The target is a putative acetyltransferase from Leptospira biflexa.

Target sequence: MHIVHGNLIAHEMNRMKSFTFHTAVIDDKPIILQLLKENHLPYEDISDSMLQEYRIAKEKNLIIGCIGIQRDAEFALLRSFCIQNSYRNLGIGKTIYSMLENECKSNGIKELYLLTSTAESFFLKRGFLTIDRTNAPEFLKNSSEFQYVCPTSAFCMKKII

Starting minibinder sequence: QFDYAKFFVIKFGGNSYIIKLTDDNRLILKKNKSVKLSDKEIDKIKELFNRKLNKDVTLEIIYEIQ

Predicted structure:
Amino acid sequence: MHIVHGNLIAHEMNRMKSFTFHTAVIDDKPIILQLLKENHLPYEDISDSMLQEYRIAKEKNLIIGCIGIQRDAEFALLRSFCIQNSYRNLGIGKTIYSMLENECKSNGIKELYLLTSTAESFFLKRGFLTIDRTNAPEFLKNSSEFQYVCPTSAFCMKKII
Amino acid sequence: QFDYAKFFVIKFGGNSYIIKLTDDNRLILKKNKSVKLSDKEIDKIKELFNRKLNKDVTLEIIYEIQ
């Protein structure tokens, strides 16, 4: 039965996938932009310097998701959050969001903001509340996403962290 | 630049599980408190990681309140 045990072990190992989550580097930019474009998210305003505030999830060398912020003092605008389609519904999105939130807390961020047309329920489950856009801080009102990138019908959401 | 975390997605019994690897080499599974893992499921997870890492591992399960 040794051959049977060997085959069983091989099948069991195929049920485990490993991922890393870390800061984006410049070489990641083309793939991040393509992922955002394929998911109908803003990508054209992302500069090289912004990537220091971006995080990517990878399976080996494959980028399968990303998330980023734009910080102003104790506030941050969360943006560019997406997971490749074939990796969705595995809990990866919840996990990388949680890791980003913990990092934001550690770095002195007190309030997270975002604009979304399609993901309100996901962020409600993460403790965000929908707010009136007039109550947003000035850095958000002055952001390109608030002024012309996102539609005026998008939900403005806030979480105190 | 630094890796902030390693994590694993494990599938068995029709379910997916996320397990995080800490900097001090502990495996942490966070689970909804209302849905408890059976001892059989816990043992299976430990067995998979012992094989993956080729050593005995410590698995910590944290049940969260929603």

All structures and outcomes here come from a structural model: they are plausible predictions, untested by experiment.

## Design 1

Problem: The template, meaning the best design so far, is at first the starting binder. Its helix residue F49 rests against target M16. What does F49W do?

Solution: The edit is computed to be unfavorable, and the model cannot place the binder reliably. Tryptophan's larger ring may not fit beside M16.

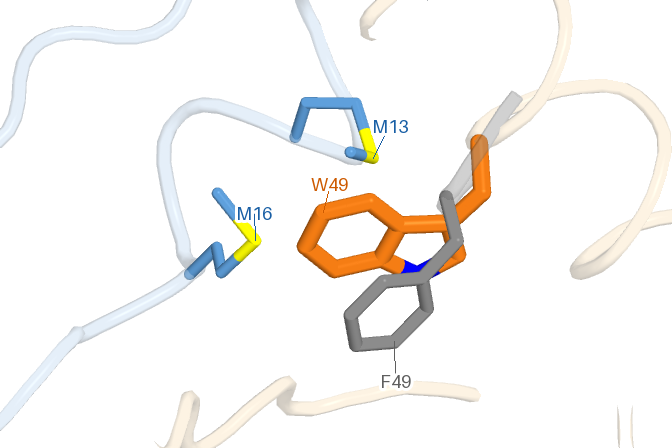
F49W near target M13 and M16, with the old side chain gray, the new one orange and target residues blue. Each close-up shows one of several predicted models, with close polar atoms joined by dashes; a bond that most other predictions lack is treated as absent in the text.

## Design 2

Problem: F8, on the binder's first strand, touches target M16 and S18. How does F8Y fare?

Solution: It is predicted to bind better and becomes the template. Y8 keeps both partners, and binder Y4 gains target T20. A hydroxyl may suit the polar surroundings of S18, though no hydrogen bond from it appears.

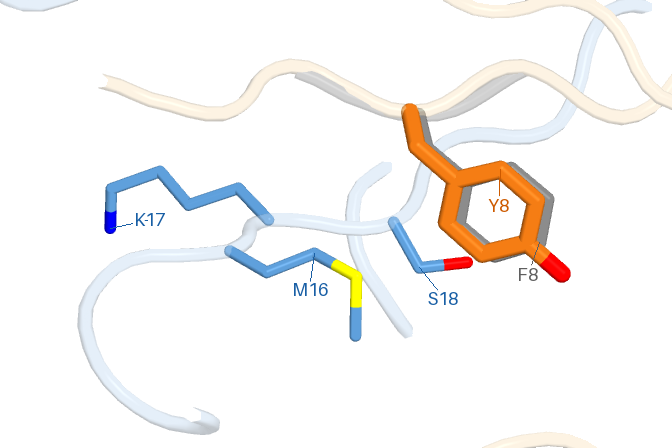
F8Y beside target M16, K17 and S18.

## Design 3

Problem: Binder F7 pairs its backbone with target F19 and sets its ring among F19, I92, T95, I96 and M99. Binder Y8 touches target M16 and S18, and binder K20 grazes M99. What follows from F7Q+Y8F+K20M?

Solution: Predicted affinity is far lower, with no dependable binding mode. Y8F only restores the starting residue, so the likelier cause is polar glutamine in a hydrophobic patch, although K20M may contribute.

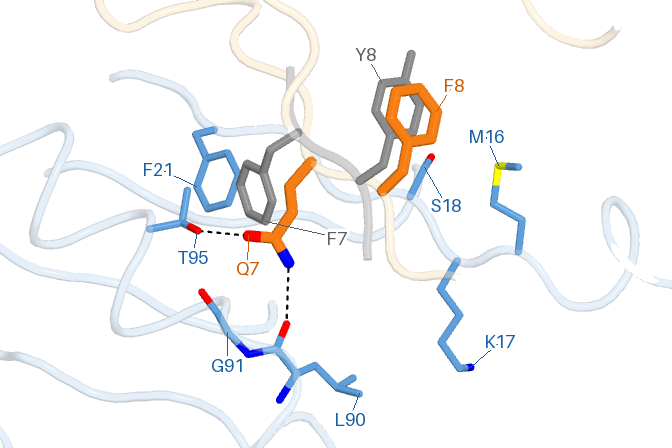
F7Q and Y8F with target residues including M16, S18, F21 and T95.

## Design 4

Problem: Binder V9 pairs with the backbone of target K17 and touches F19 and I92. Binder K11 makes a backbone hydrogen bond to target R15. Does V9I+K11P help?

Solution: The pair is predicted to strengthen binding and is carried forward. Binder I9 keeps valine's contacts and also lies against K17, while P11 leans on R15 without the hydrogen bond. Binder I18 gains target F19 and I92 as F7 loses I92 and I96. Isoleucine may fill the space better, or proline may stiffen the strand's end; their effects cannot be separated.

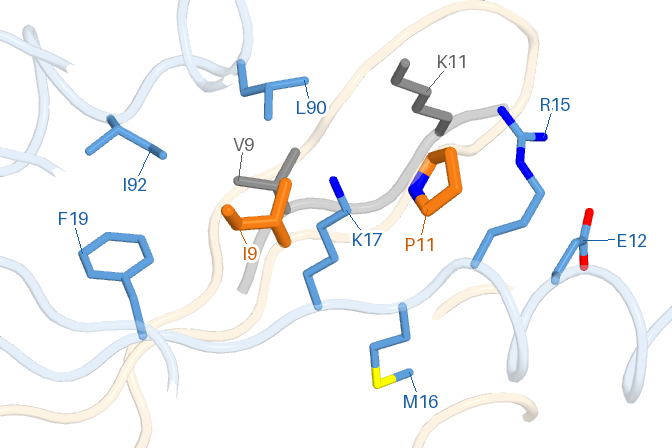
V9I and K11P near target R15, K17, F19 and I92.

## Design 5

Problem: Binder I10 touches target M16, binder L48 meets target E12 and M13, and the terminal Q66 has no stable partner. What about I10L+L48I+Q66D?

Solution: The predicted effect is positive, giving a new template. L10 stays on M16, I48 trades M13 for target I9, and D66 brushes target K94 and R126. Reshaped hydrophobic packing could help, as could an acid near basic residues, but no edit is tested alone.

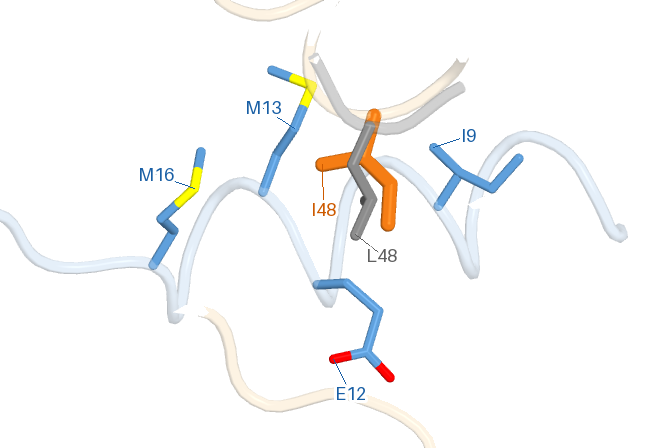
L48I among target I9, E12, M13 and M16.

## Design 6

Problem: Y4, in the binder's opening loop, lies against target T20 and H22. What happens with Y4E?

Solution: Predicted affinity is about the same, and the template stays. E4 reaches the same partners, suggesting that this polar spot does not require a ring.

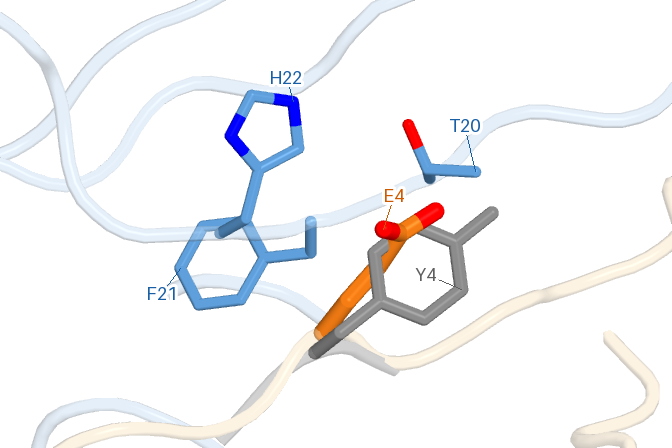
Y4E beside target T20, F21 and H22.

## Design 7

Problem: Binder F7 now touches target F19, T95 and M99. On the binder's helix, E47 meets target I9 and F49 meets M16. How does F7L+E47K+F49V compare?

Solution: It is predicted to bind much worse, and its placement is uncertain. Shrinking both phenylalanines may leave hydrophobic gaps, but the charge reversal could also matter.

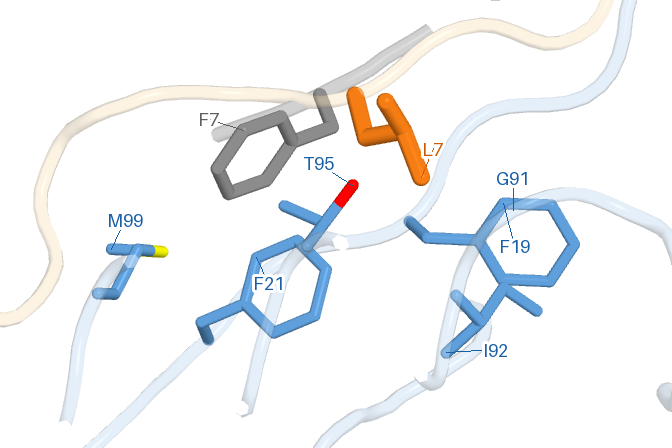
F7L with target F19, F21, I92, T95 and M99.

## Design 8

Problem: Binder F7 sits against target F19, T95 and M99, K52 touches target M16, and D66 skims target K94 and R126. What is the effect of F7Y+K52Q+D66E?

Solution: The combination is computed to be strongly unfavorable. Y7 and Q52 keep the old contacts, while E66 only grazes target K125. Binder Y4 loses target T20, and binder I18 loses T95. These shifts hardly explain so large a drop; a hydroxyl in hydrophobic surroundings is one possible cost.

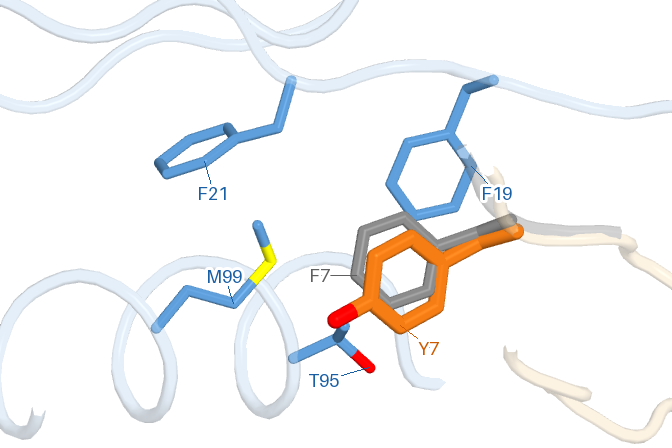
F7Y with target F19, F21, T95 and M99.

## Design 9

Problem: Binder Y4 touches target T20 and H22, while binder F7 and I9 pair with the target's strand and flank its F19. Where does Y4Q+F7D+I9V lead?

Solution: The predicted effect is strongly negative, and no trustworthy complex emerges. Position 4 has tolerated glutamate, and valine served at position 9 in earlier templates. That points to F7D, since burying a charge is costly.

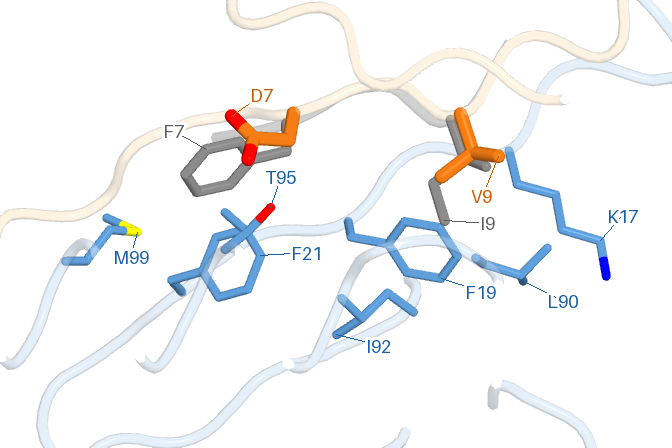
I9V and F7D near target K17, F19, I92 and M99.

## Design 10

Problem: Binder F2 spreads across target F21, H22, R55, M99 and E103. Binder I48 touches target I9 and E12, and F49 touches M16. What does F2H+I48V+F49Q do?

Solution: It is predicted to weaken binding greatly, leaving the binder's position unresolved. Each edit gives up hydrophobic surface, so any or all could be responsible.

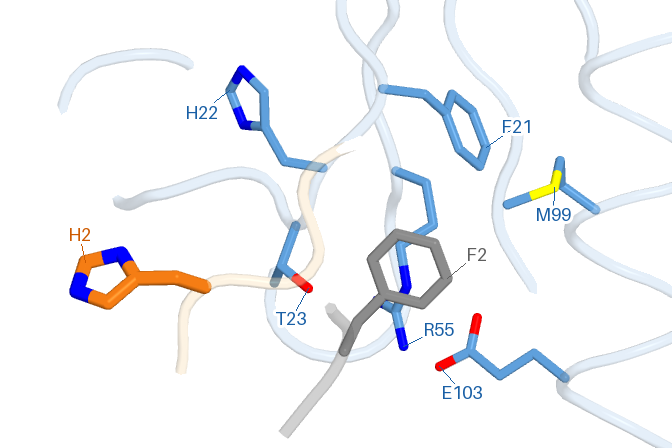
F2H, laid onto the template's pose, near target F21, H22, R55, M99 and E103.

## Design 11

Problem: Binder A5 contributes only a backbone pairing with target F21. Does A5Q change anything?

Solution: The predicted effect is neutral, so the edit is left behind. Q5 keeps the pairing and reaches target M99, and binder D66 forms a salt bridge with target R126. Binder F2, however, loses F21 and R55, so gains and losses may cancel.

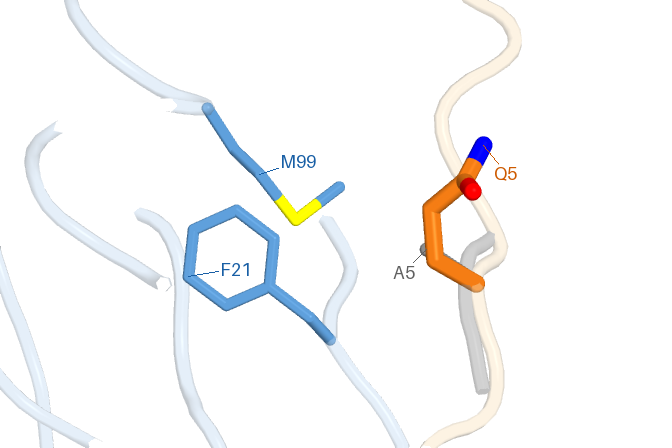
A5Q beside target F21 and M99.

## Design 12

Problem: Binder F2 covers target F21, H22, R55, M99 and E103, and binder P11 leans on target R15. How does F2W+P11D fare?

Solution: Predicted affinity falls sharply. W2 leaves that patch and only brushes target T23, while D11 has just glancing contact with target E12 and R15. Tryptophan may be too large, or aspartate may be repelled by E12.

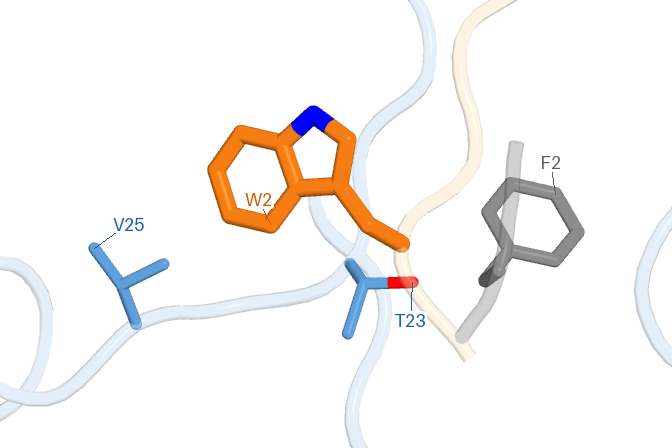
F2W near target T23 and V25, with the old binder laid onto the new pose.

## Design 13

Problem: Binder F7 holds its ring against target F19, T95 and M99. What does F7L do on its own?

Solution: This single edit is predicted to bind far worse. L7 keeps the backbone pairing, F19 and T95, but exchanges M99 for F21 and I92. Binder I9 loses side-chain contact with target K17 and I92. Hydrophobicity alone seems insufficient: the patch probably prefers phenylalanine's broad, flat shape.

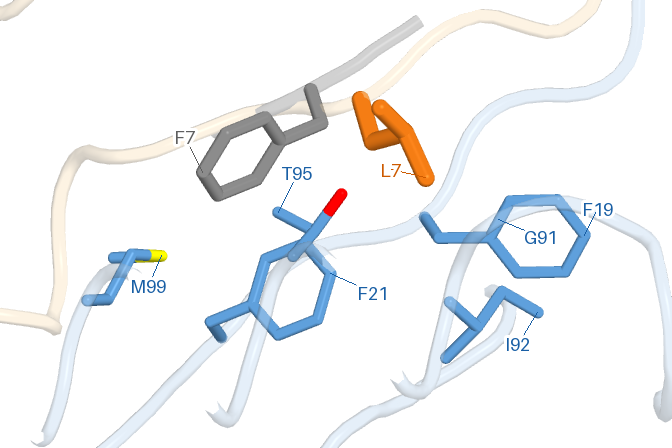
F7L among target F19, F21, G91, I92, T95 and M99.

## Design 14

Problem: Binder A5 pairs with the backbone of target F21. On the binder's second strand, K20 grazes target M99 and L21 has no lasting target contact. What comes of A5M+K20Q+L21Q?

Solution: The set is computed to be favorable and becomes the template. M5 keeps the pairing and lies against F21 and M99, Q20 settles on M99, and Q21 still has no partner. Binder F7 regains target I92 and I96, though binder F2 loses F21, R55 and E103. Methionine plausibly extends the hydrophobic cluster, but the credit belongs to the set.

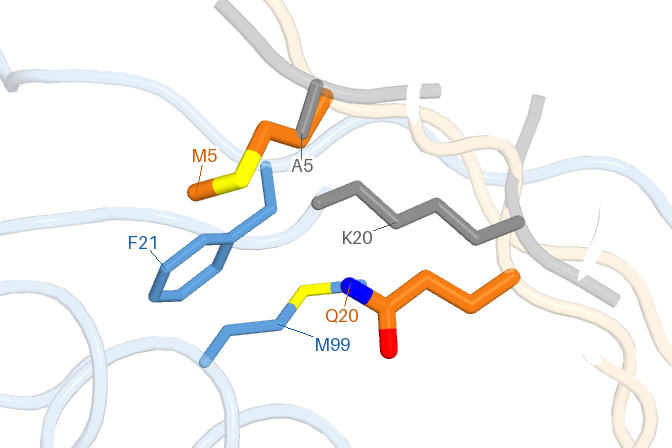
A5M and K20Q beside target F21 and M99.

## Design 15

Problem: Binder F7 again touches target F19, I92, T95, I96 and M99. K30, on the binder's third strand, hydrogen-bonds to target S98. What about F7L+K30Y?

Solution: Predicted affinity is lower. L7 retains only F19 and M99, while Y30 lies on T95 and M99. The S98 bond goes, as does a salt bridge from binder E64 to target K94. The drop is milder than for F7L alone, so tyrosine may partly cover the vacated surface, although the templates differ.

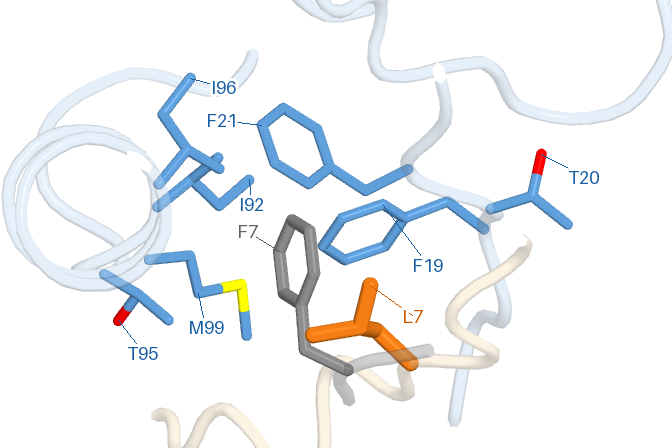
F7L with target F19, I92, T95, I96 and M99.

## Design 16

Problem: Binder F7 fills the patch between target F19 and the helix bearing M99, and binder E64 forms a salt bridge with target K94. How does F7L+E64I compare?

Solution: The pair is predicted to weaken binding severely. L7 gains F21 but loses I96 and M99, I64 finds no steady partner, and binder M5 loses its backbone pairing with F21. Leucine probably fits poorly again, and removing the salt bridge may add to the cost.

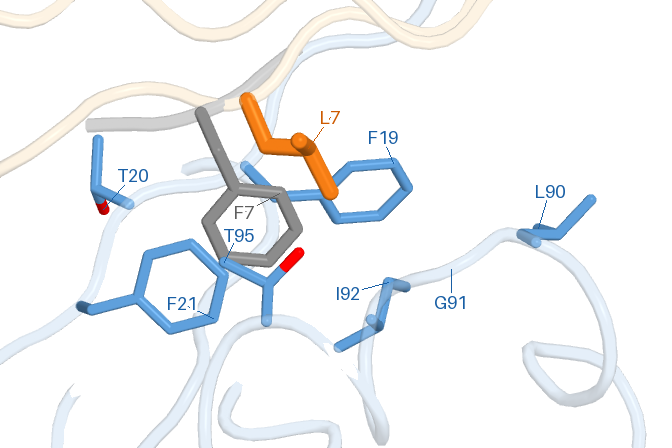
F7L near target F19, F21, I92 and T95.

## Design 17

Problem: Binder F7 occupies the patch around target F19, binder K30 bonds to target S98, and binder K44, on the helix, has no stable partner. What does F7L+K30Y+K44R give?

Solution: The predicted effect is negative, and the template stands. L7 and Y30 sit as in design 15, and the E64 salt bridge is again missing. R44 touches target L8 and forms a salt bridge with target E12, which apparently cannot offset those losses.

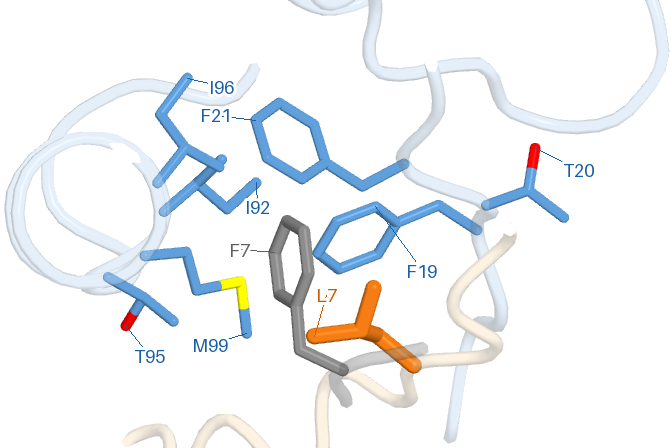
F7L with target F19, F21, I92, T95, I96 and M99.

## What the target wants

Design 14 is the best overall. It carries A5M+F8Y+V9I+I10L+K11P+K20Q+L21Q+L48I+Q66D and is predicted to bind far better than the start, with a confidently modelled interface.

Final sequence: QFDYMKFYILPFGGNSYIIQQTDDNRLILKKNKSVKLSDKEIDKIKEIFNRKLNKDVTLEIIYEID

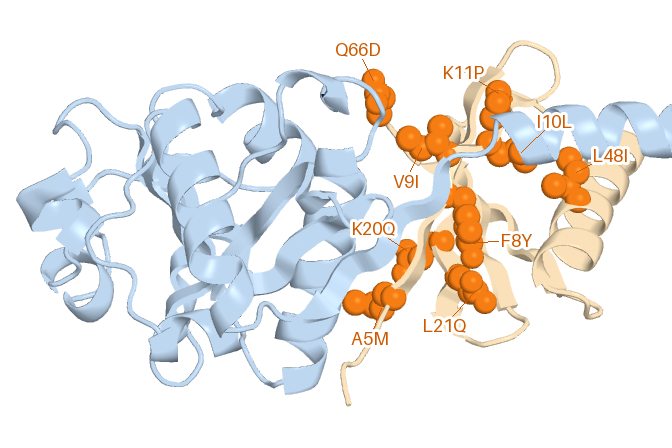
The final complex, with the target pale blue, the binder pale orange and side chains that differ from the start as orange spheres.

The predictions favor a binder strand that pairs, through positions 5, 7 and 9, with the backbone of target F21, F19 and K17. Its side chains should fill the hydrophobic space between that target strand and the helix bearing I92, T95, I96 and M99. Phenylalanine at 7 has the strongest support: leucine alone is computed to be very costly, and every design with another residue there fares worse. Methionine at 5 and isoleucine at 9 suit this space, though each arrives with other edits.

Around target M16, the predictions favor binder Y8, an improvement in its own right, alongside L10 and F49. Tryptophan at 49 is disfavored, and valine and glutamine there appear only in poorer combinations. Binder P11 and I48 provide compact nonpolar contacts with the target helix spanning I9 to R15.

At the rim, the favored design places Q20 against target M99, K30 at target S98, and acidic E64 and D66 beside target K94. Position 4 accepts tyrosine or glutamate, while F2 is replaced only in poorer designs. Above all, the predictions argue against making position 7 smaller, polar or charged, and against expecting new rim contacts to repay that loss.